# Designing a minibinder against an Acinetobacter YraN family protein

The target is a YraN family protein from Acinetobacter.

Target sequence: MMWDTKKIGLWGEATALSYLEQNGFKRLQTRYCSRYGEIDLIVEGNGTILFVEVKVRRSLRYGNASESITITKQRKIIKTAYVFLQEYPVYESYDLRFDAICIQIKQQVAKPILQDFSLLNYDLEWIQDAFNLDEV

Starting minibinder: SSEELKAILRVMARDLRFLNRKLRRAQEEAEERGAPEEVIMRIATLRAAISALLSVIIALILALFVVEEEERRRGRGGGSSN

Modelled complex:
């Protein structure tokens, strides 16, 4: 069985969350959904709420390590963040930031270690302020 | 227009959030310096009023998202008419 897209996605989100927790952030939500879209991770720390998009890449192609989030996706994330703030007004006084975490898998194709995703070689890039609220 | 209203509300929400952050920091600094309780309380009162206004503006922005979605479903080809 090839690596399941769902399992890779779950691993990526867990890896990103662990990284954020090591950097002083606490989990608020995972896969927070609204009628407009979904936000992969919502975390808070030091008076800041981070709305985080997690991207996992298995290919080593040029120019793909830190792909931009499309304008359409940015708008969906922003709308969903407004839904989150309406649902949880206690966070309205927090600073808000929209980040991305890009995880590039570096596993050699011919010899994957399939028992445990924690054995994968990967690079993680945390893109702070990937976009902001001044959308249309 | 609907887009003009949304742009105004978006800017207002951004500015109010920024002001709320600045006032939070000002209150923290005042508390740290031992400023008179009256000053600290007035800053806190202003922050609460700003938070209430921000909540209303967020609700209005969300309402406009609903209106936009309904207009999109009905087809937005009718630009003239009415």
């Amino acid at each position: 069985m090839m690596w399941d897209t769902k399992k890779i996605g779950l691993w990526g989100e867990a890896t990103a969350l662990s990284y954020l927790e090591q950097n002083g952030f606490k989990r608020l939500q995972t896969r927070y959904c609204s009628r407009y879209g979904e936000i992969d991770l919502i975390v808070e720390g030091n008076g800041t709420i981070l709305f985080v998009e997690v991207k996992v890449r298995r290919s080593l192609r040029y120019g793909n390590a830190s792909e931009s989030i499309t304008i359409t996706k940015q708008r969906k994330i922003i709308k969903t963040a407004y839904v989150f703030l309406q649902e949880y007004p206690v966070y309205e006084s927090y600073d808000l930031r929209f980040d991305a975490i890009c995880i590039q898998i570096k596993q050699q194709v011919a010899k994957p270690i399939l028992q445990d995703f924690s054995l994968l070689n990967y690079d993680l890039e945390w893109i702070q302020d990937a976009f902001n609220l001044d959308e249309v | 227009s609907s887009e003009e209203l949304k742009a105004i509300l978006r800017v207002m929400a951004r500015d109010l959030r920024f002001l709320n952050r600045k006032l939070r920091r000002a209150q923290e600094e005042a508390e740290e310096r031992g400023a008179p309780e009256e000053v600290i309380m007035r800053i806190a009162t202003l922050r609460a009023a700003i938070s209430a206004l921000l909540s209303v503006i967020i609700a209005l922005i969300l309402a406009l998202f609903v209106v936009e979605e309904e207009e999109r479903r009905r087809g937005r080809g009718g630009g003239s008419s009415n």

All structures and binding effects here are computed rather than measured, and may be mistaken.

## The two helices and target Y82

Problem: Evaluate R17→K: is the predicted binding better, worse or equivalent?

Solution: About equivalent. On the binder's first helix, R17 rests against target L96, while lysine keeps the charge but leans on target S93. The starting sequence remains the working design.

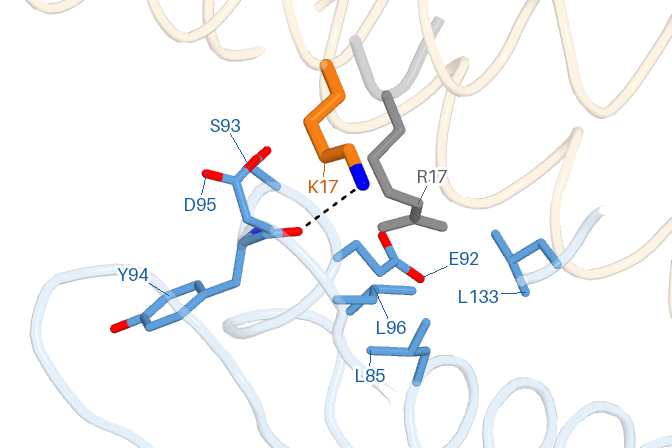
R17→K near target S93 and L96, with the old side chain gray, the new one orange and target residues blue. Here and below, any dashes link polar atoms that lie close in one sampled model; the text counts only contacts that most of the models share.

Problem: Which way does predicted affinity move with R25→N/L62→F/F65→L/V66→N?

Solution: Sharply downward, with no reliable pose. On the second helix, L62 had covered target Y82, V83 and Q86, and F65 target Y36, K79 and Y82. Reshaping both may spoil that fit, though neither is tested alone.

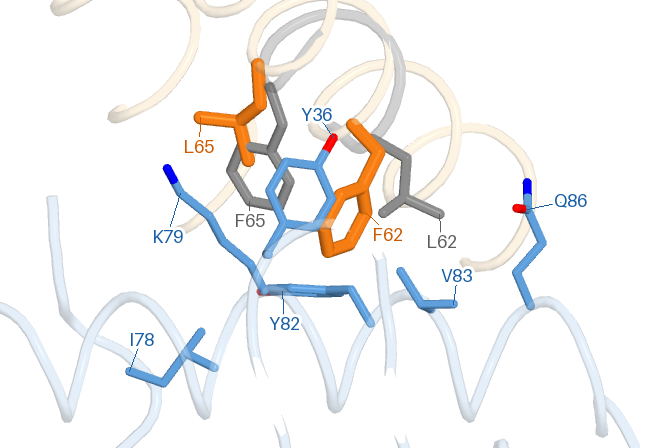
L62→F/F65→L on the earlier pose, near target Y36, K79, Y82 and V83.

Problem: Is R10→I/L54→H/I58→W/F65→Y expected to improve or spoil binding?

Solution: It spoils it badly, leaving the placement uncertain. Binder I58 had nestled against target Y82 and L85, where tryptophan may be too bulky, but any of the four could contribute.

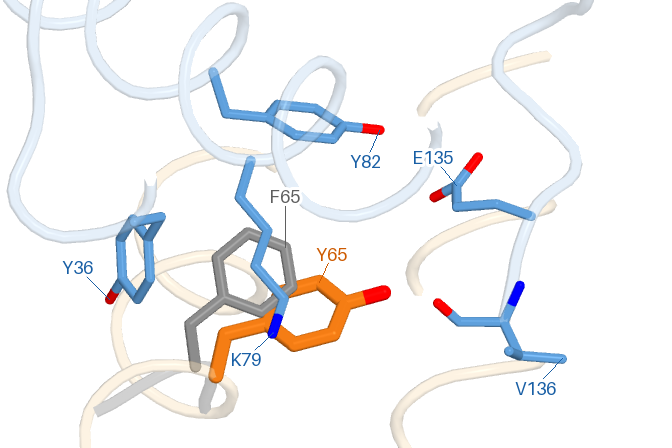
F65→Y on the earlier pose, near target Y36, K79 and Y82.

Problem: Does I58→T make a better, worse or equivalent binder in the prediction?

Solution: Better. Isoleucine offered only nonpolar contact with target Y82 and L85. Threonine touches target Y82 and Q86 and hydrogen bonds to E92, a bond binder S55 gives up. Binder R17 also gains a salt bridge to E92. A small hydroxyl-bearing side chain seems to suit this partly polar spot, and this becomes the working design.

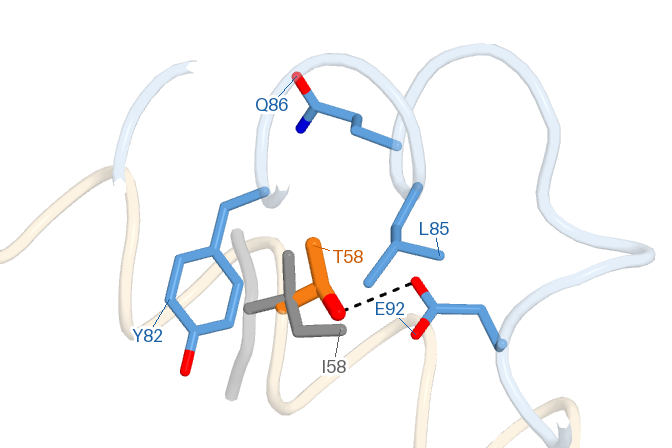
I58→T among target Y82, L85, Q86 and E92.

Problem: Where does modelled affinity go with N20→L/R21→K/S51→K/I61→W?

Solution: Far down, and no dependable pose emerges. Leucine cannot reproduce binder N20's hydrogen bond to target S93, and tryptophan may crowd target Y82, where I61 sat.

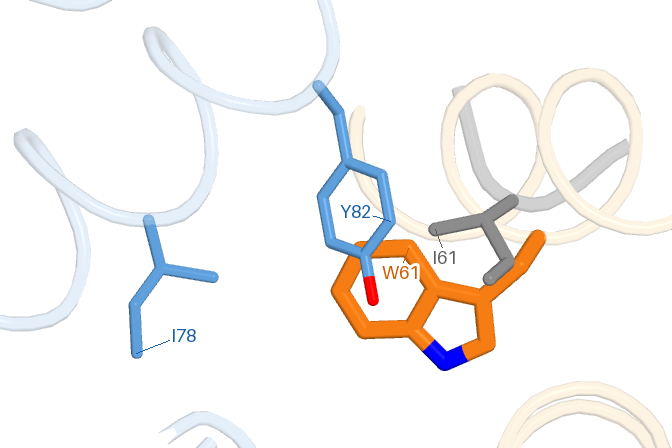
I61→W on the earlier pose, near target I78 and Y82.

Problem: Should we expect N20→K/S51→A/L54→N/I61→A to help or harm binding?

Solution: It harms it greatly, and the binder shifts. Binder K20 and N54 hydrogen bond to the target backbone at L96 and Y94, respectively. But L54's packing on target E92 and S93 is gone, as is binder R17's bridge to E92, and the new bonds apparently cannot compensate.

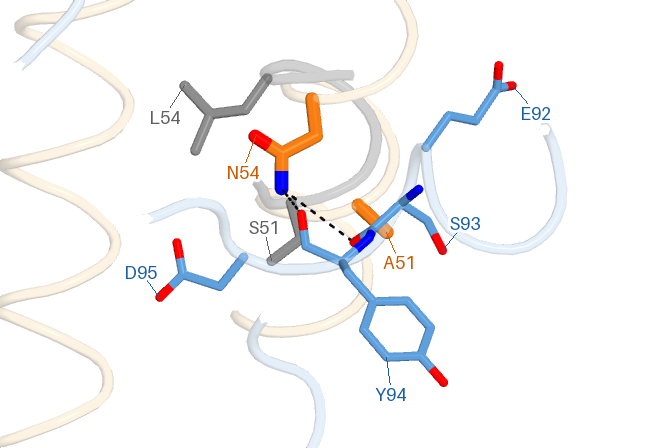
L54→N/S51→A near target E92, S93 and Y94, with the old binder overlaid on the new pose.

Problem: Evaluate L62→V: better, worse or equivalent predicted binding?

Solution: Roughly equivalent. The shorter valine still reaches target Y82, V83 and Q86, so leucine's extra carbon seems unnecessary. The working design keeps leucine.

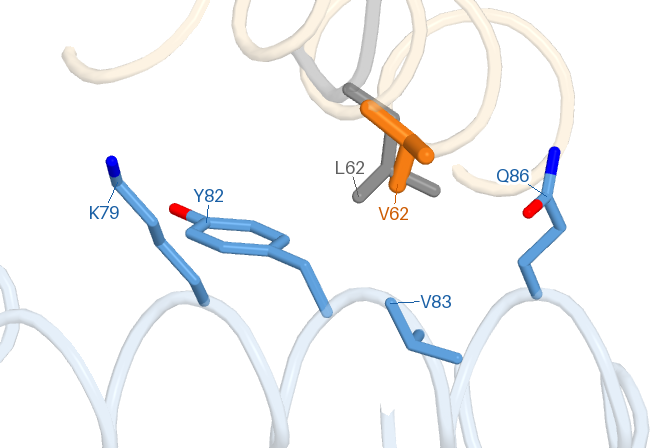
L62→V beside target Y82, V83 and Q86.

## Around target V136 and E92

Problem: In which direction does R10→W/L54→I/I61→V/E69→D push computed affinity?

Solution: Steeply downward. Binder W10 settles on target L96, F98 and L133, which arginine hardly engaged, and D69 swaps a salt bridge with target R35 for bridges with R75 and K79. Binder F65 loses target Y36 and R17 loses its E92 bridge, which may outweigh the added hydrophobic contact.

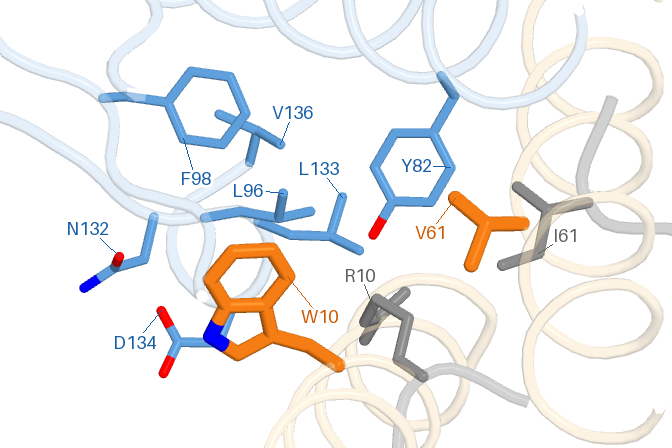
R10→W/I61→V near target Y82, L96, F98 and L133.

Problem: Does R10→M/S55→V/A59→P/L62→V tend to improve or spoil modelled binding?

Solution: It improves it. Three glancing contacts become firm: binder M10 lies on target Y82 and V136, V55 on P89 and E92, and P59 on Q86. Binder V62 keeps leucine's partners, while R14 and R24 gain salt bridges to target D134 and D95. Closer nonpolar packing plausibly helps, though no single mutation can take the credit. All four enter the working design.

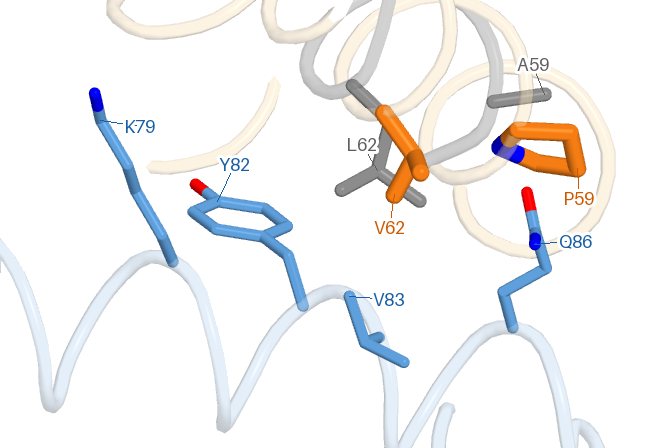
L62→V/A59→P beside target Y82, V83 and Q86.

Problem: Is L54→H predicted to give a better, worse or equivalent binder?

Solution: Worse. Histidine touches target E92 as leucine did, but binder V55 loses target P89 and E92, and S51 loses S93. The rigid, polar ring may unsettle its neighbors on the second helix.

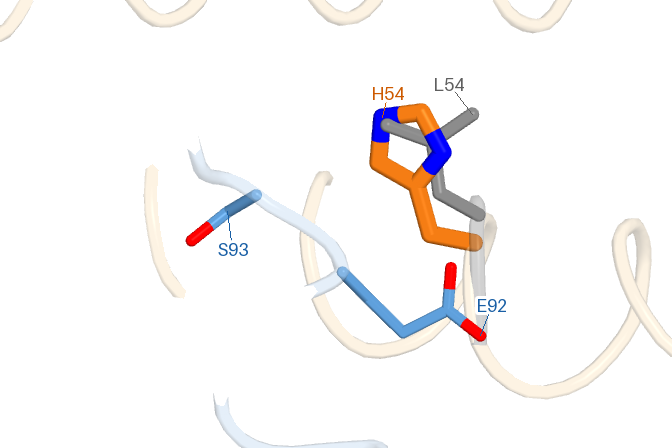
L54→H beside target E92 and S93.

## The rim and the binder's other surfaces

Problem: Which way does predicted affinity move with N20→Q/R21→Y/P59→A/V66→I?

Solution: It essentially stays put. Binder Y21 rests on target D95 as arginine did, and positions 20 and 66 remain marginal. A59 only grazes target Q86, suggesting that proline is dispensable, although the working design retains it.

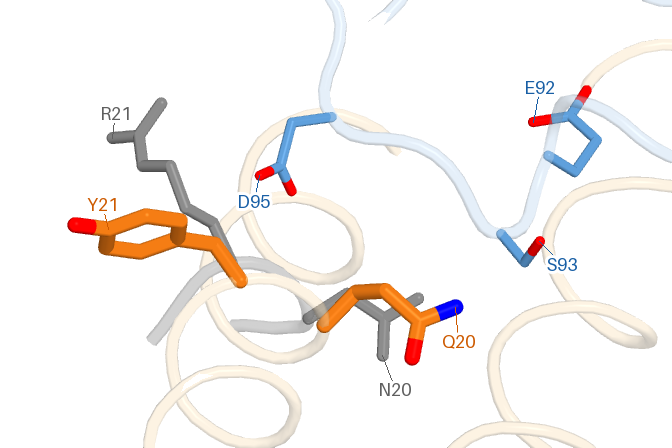
N20→Q/R21→Y near target E92, S93 and D95.

Problem: Is S2→A expected to help or hurt binding?

Solution: Seemingly neither. Both residues, at the start of the first helix, lack lasting target contact. Binder E68 loses its bridge to target K79 without evident cost. Serine stays.

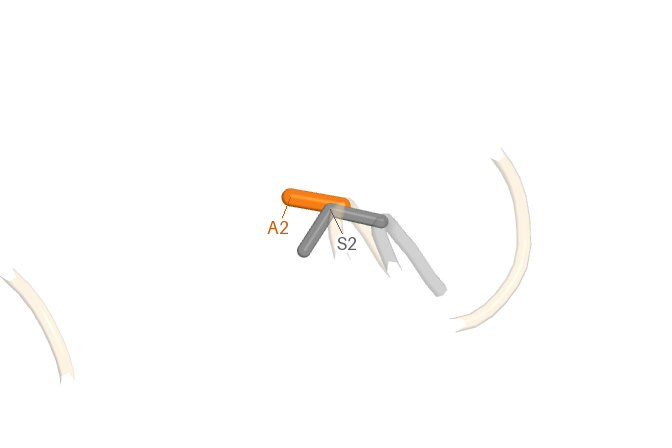
S2→A, with no target residue close enough to draw.

Problem: Evaluate L53→A: better, worse or equivalent in the model?

Solution: About equivalent. Neither side chain at this second-helix position engages the target, so trimming it removes no interface. Leucine stays.

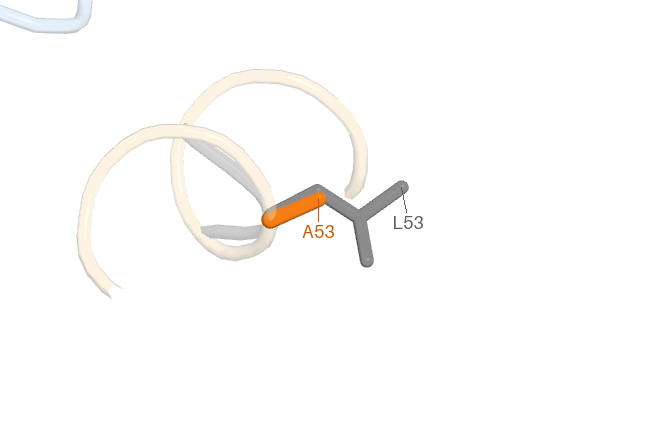
L53→A, with no target residue within drawing range.

Problem: Where does V11→R take the computed affinity?

Solution: Nowhere much. The first helix gains a positive charge, but arginine, like valine, finds no steady partner on the target. Valine stays.

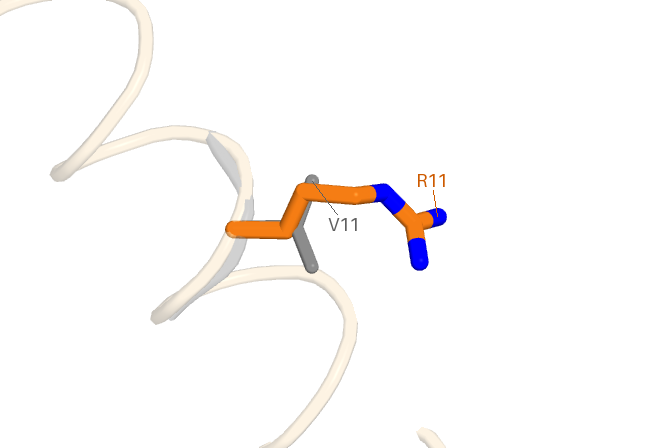
V11→R, with no target residue nearby to show.

## The salt bridges and their neighbors

Problem: Should R17→K/T58→V/V62→A/E69→D improve or spoil predicted binding?

Solution: It spoils it severely, with no trustworthy pose. Valine lacks the hydroxyl that linked binder T58 to target E92, and alanine offers target Y82 and V83 less surface. The shorter K17 and D69 may also strain bridges to target E92 and R35. Lysine was tolerated alone, but before the E92 bridge existed.

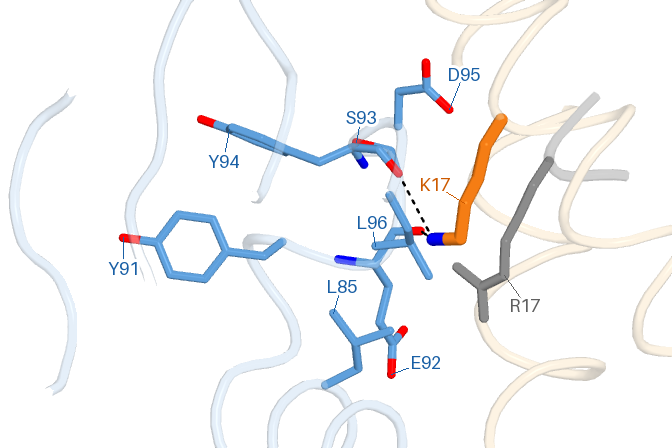
R17→K near target E92, S93 and L96.

Problem: Is R17→D/R47→F/V55→E/F65→L modelled as better, worse or equivalent?

Solution: Much worse, and the binder finds no convincing placement. Binder R17 and V55 both contacted target E92, so acids there would probably repel it. Leucine also removes the ring that lay against target Y36, K79 and Y82.

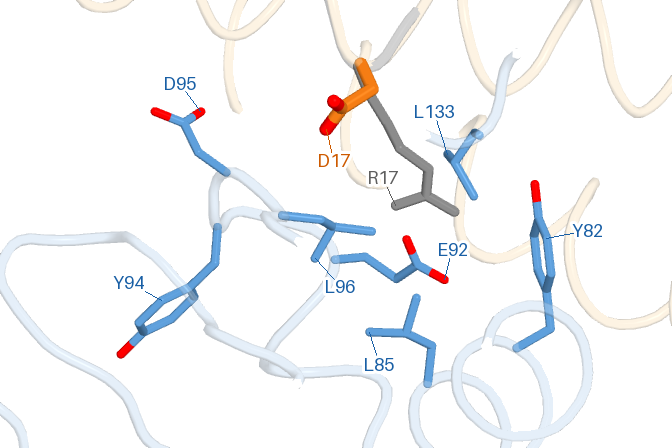
R17→D on the earlier pose, near target E92, D95 and L96.

Problem: Which direction does predicted affinity take with R14→E?

Solution: It holds roughly steady. Binder R14's salt bridge to target D134 gives way to like charges side by side, and glutamate rests on target L133. A regained bridge from binder R21 to target D95 may compensate. The working design keeps arginine.

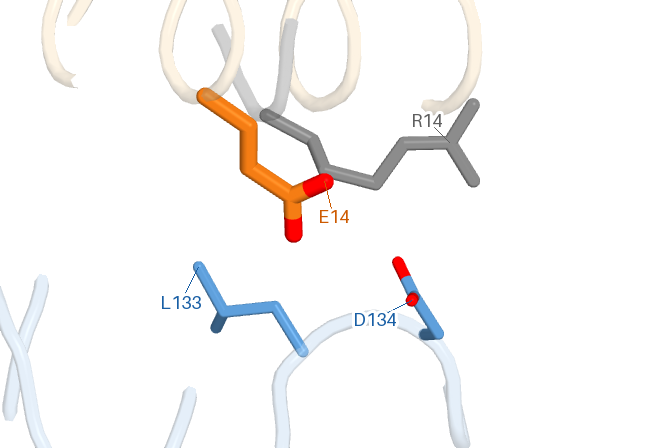
R14→E beside target L133 and D134.

Problem: Is M10→K/R24→A/F65→Y/E68→A expected to improve or spoil binding?

Solution: It spoils it heavily, and the pose moves. The alanines erase bridges from binder R24 to target D95 and from E68 to target K79. Binder K10 and Y65 both leave target Y82 and hydrogen bond to the backbone at target V136, apparently a poor trade.

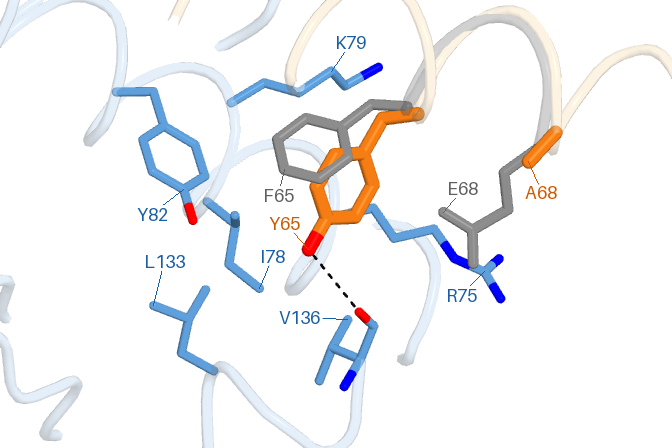
F65→Y/E68→A near target R75, K79, Y82 and V136, with the old binder overlaid on the new pose.

## What this target wants

The best design carries R10→M/S55→V/I58→T/A59→P/L62→V. It is predicted to bind far better than the start, with a confidently modelled interface.

Final sequence: SSEELKAILMVMARDLRFLNRKLRRAQEEAEERGAPEEVIMRIATLRAAISALLVVITPLIVALFVVEEEERRRGRGGGSSN

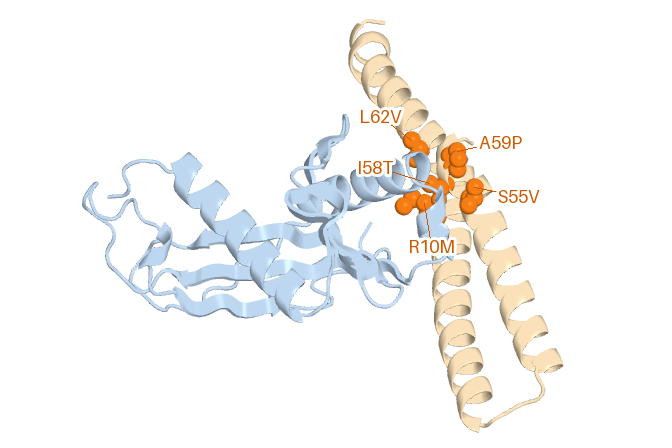
The final complex, with the target pale blue, the binder pale orange and side chains that differ from the start as orange spheres.

The predictions favor surrounding target Y82 with binder M10, T58, I61, a valine or leucine at 62, and F65. Threonine at 58, which also hydrogen bonds to target E92, is the one improvement traced to a single mutation. Beside E92, they favor the aliphatic L54 and V55.

Around that core, the favored design pairs binder R17 and R24 with target E92 and D95, and binder E69 with target R35. The bridges from binder R14 and E68 look less important, and positions 2, 11 and 53 tolerate the changes tried.

The predictions argue against histidine at binder position 54. More tentatively, since these mutations came only in groups, they discourage replacing F65, putting large aromatics at 58, 61 or 62, and placing acids opposite target E92.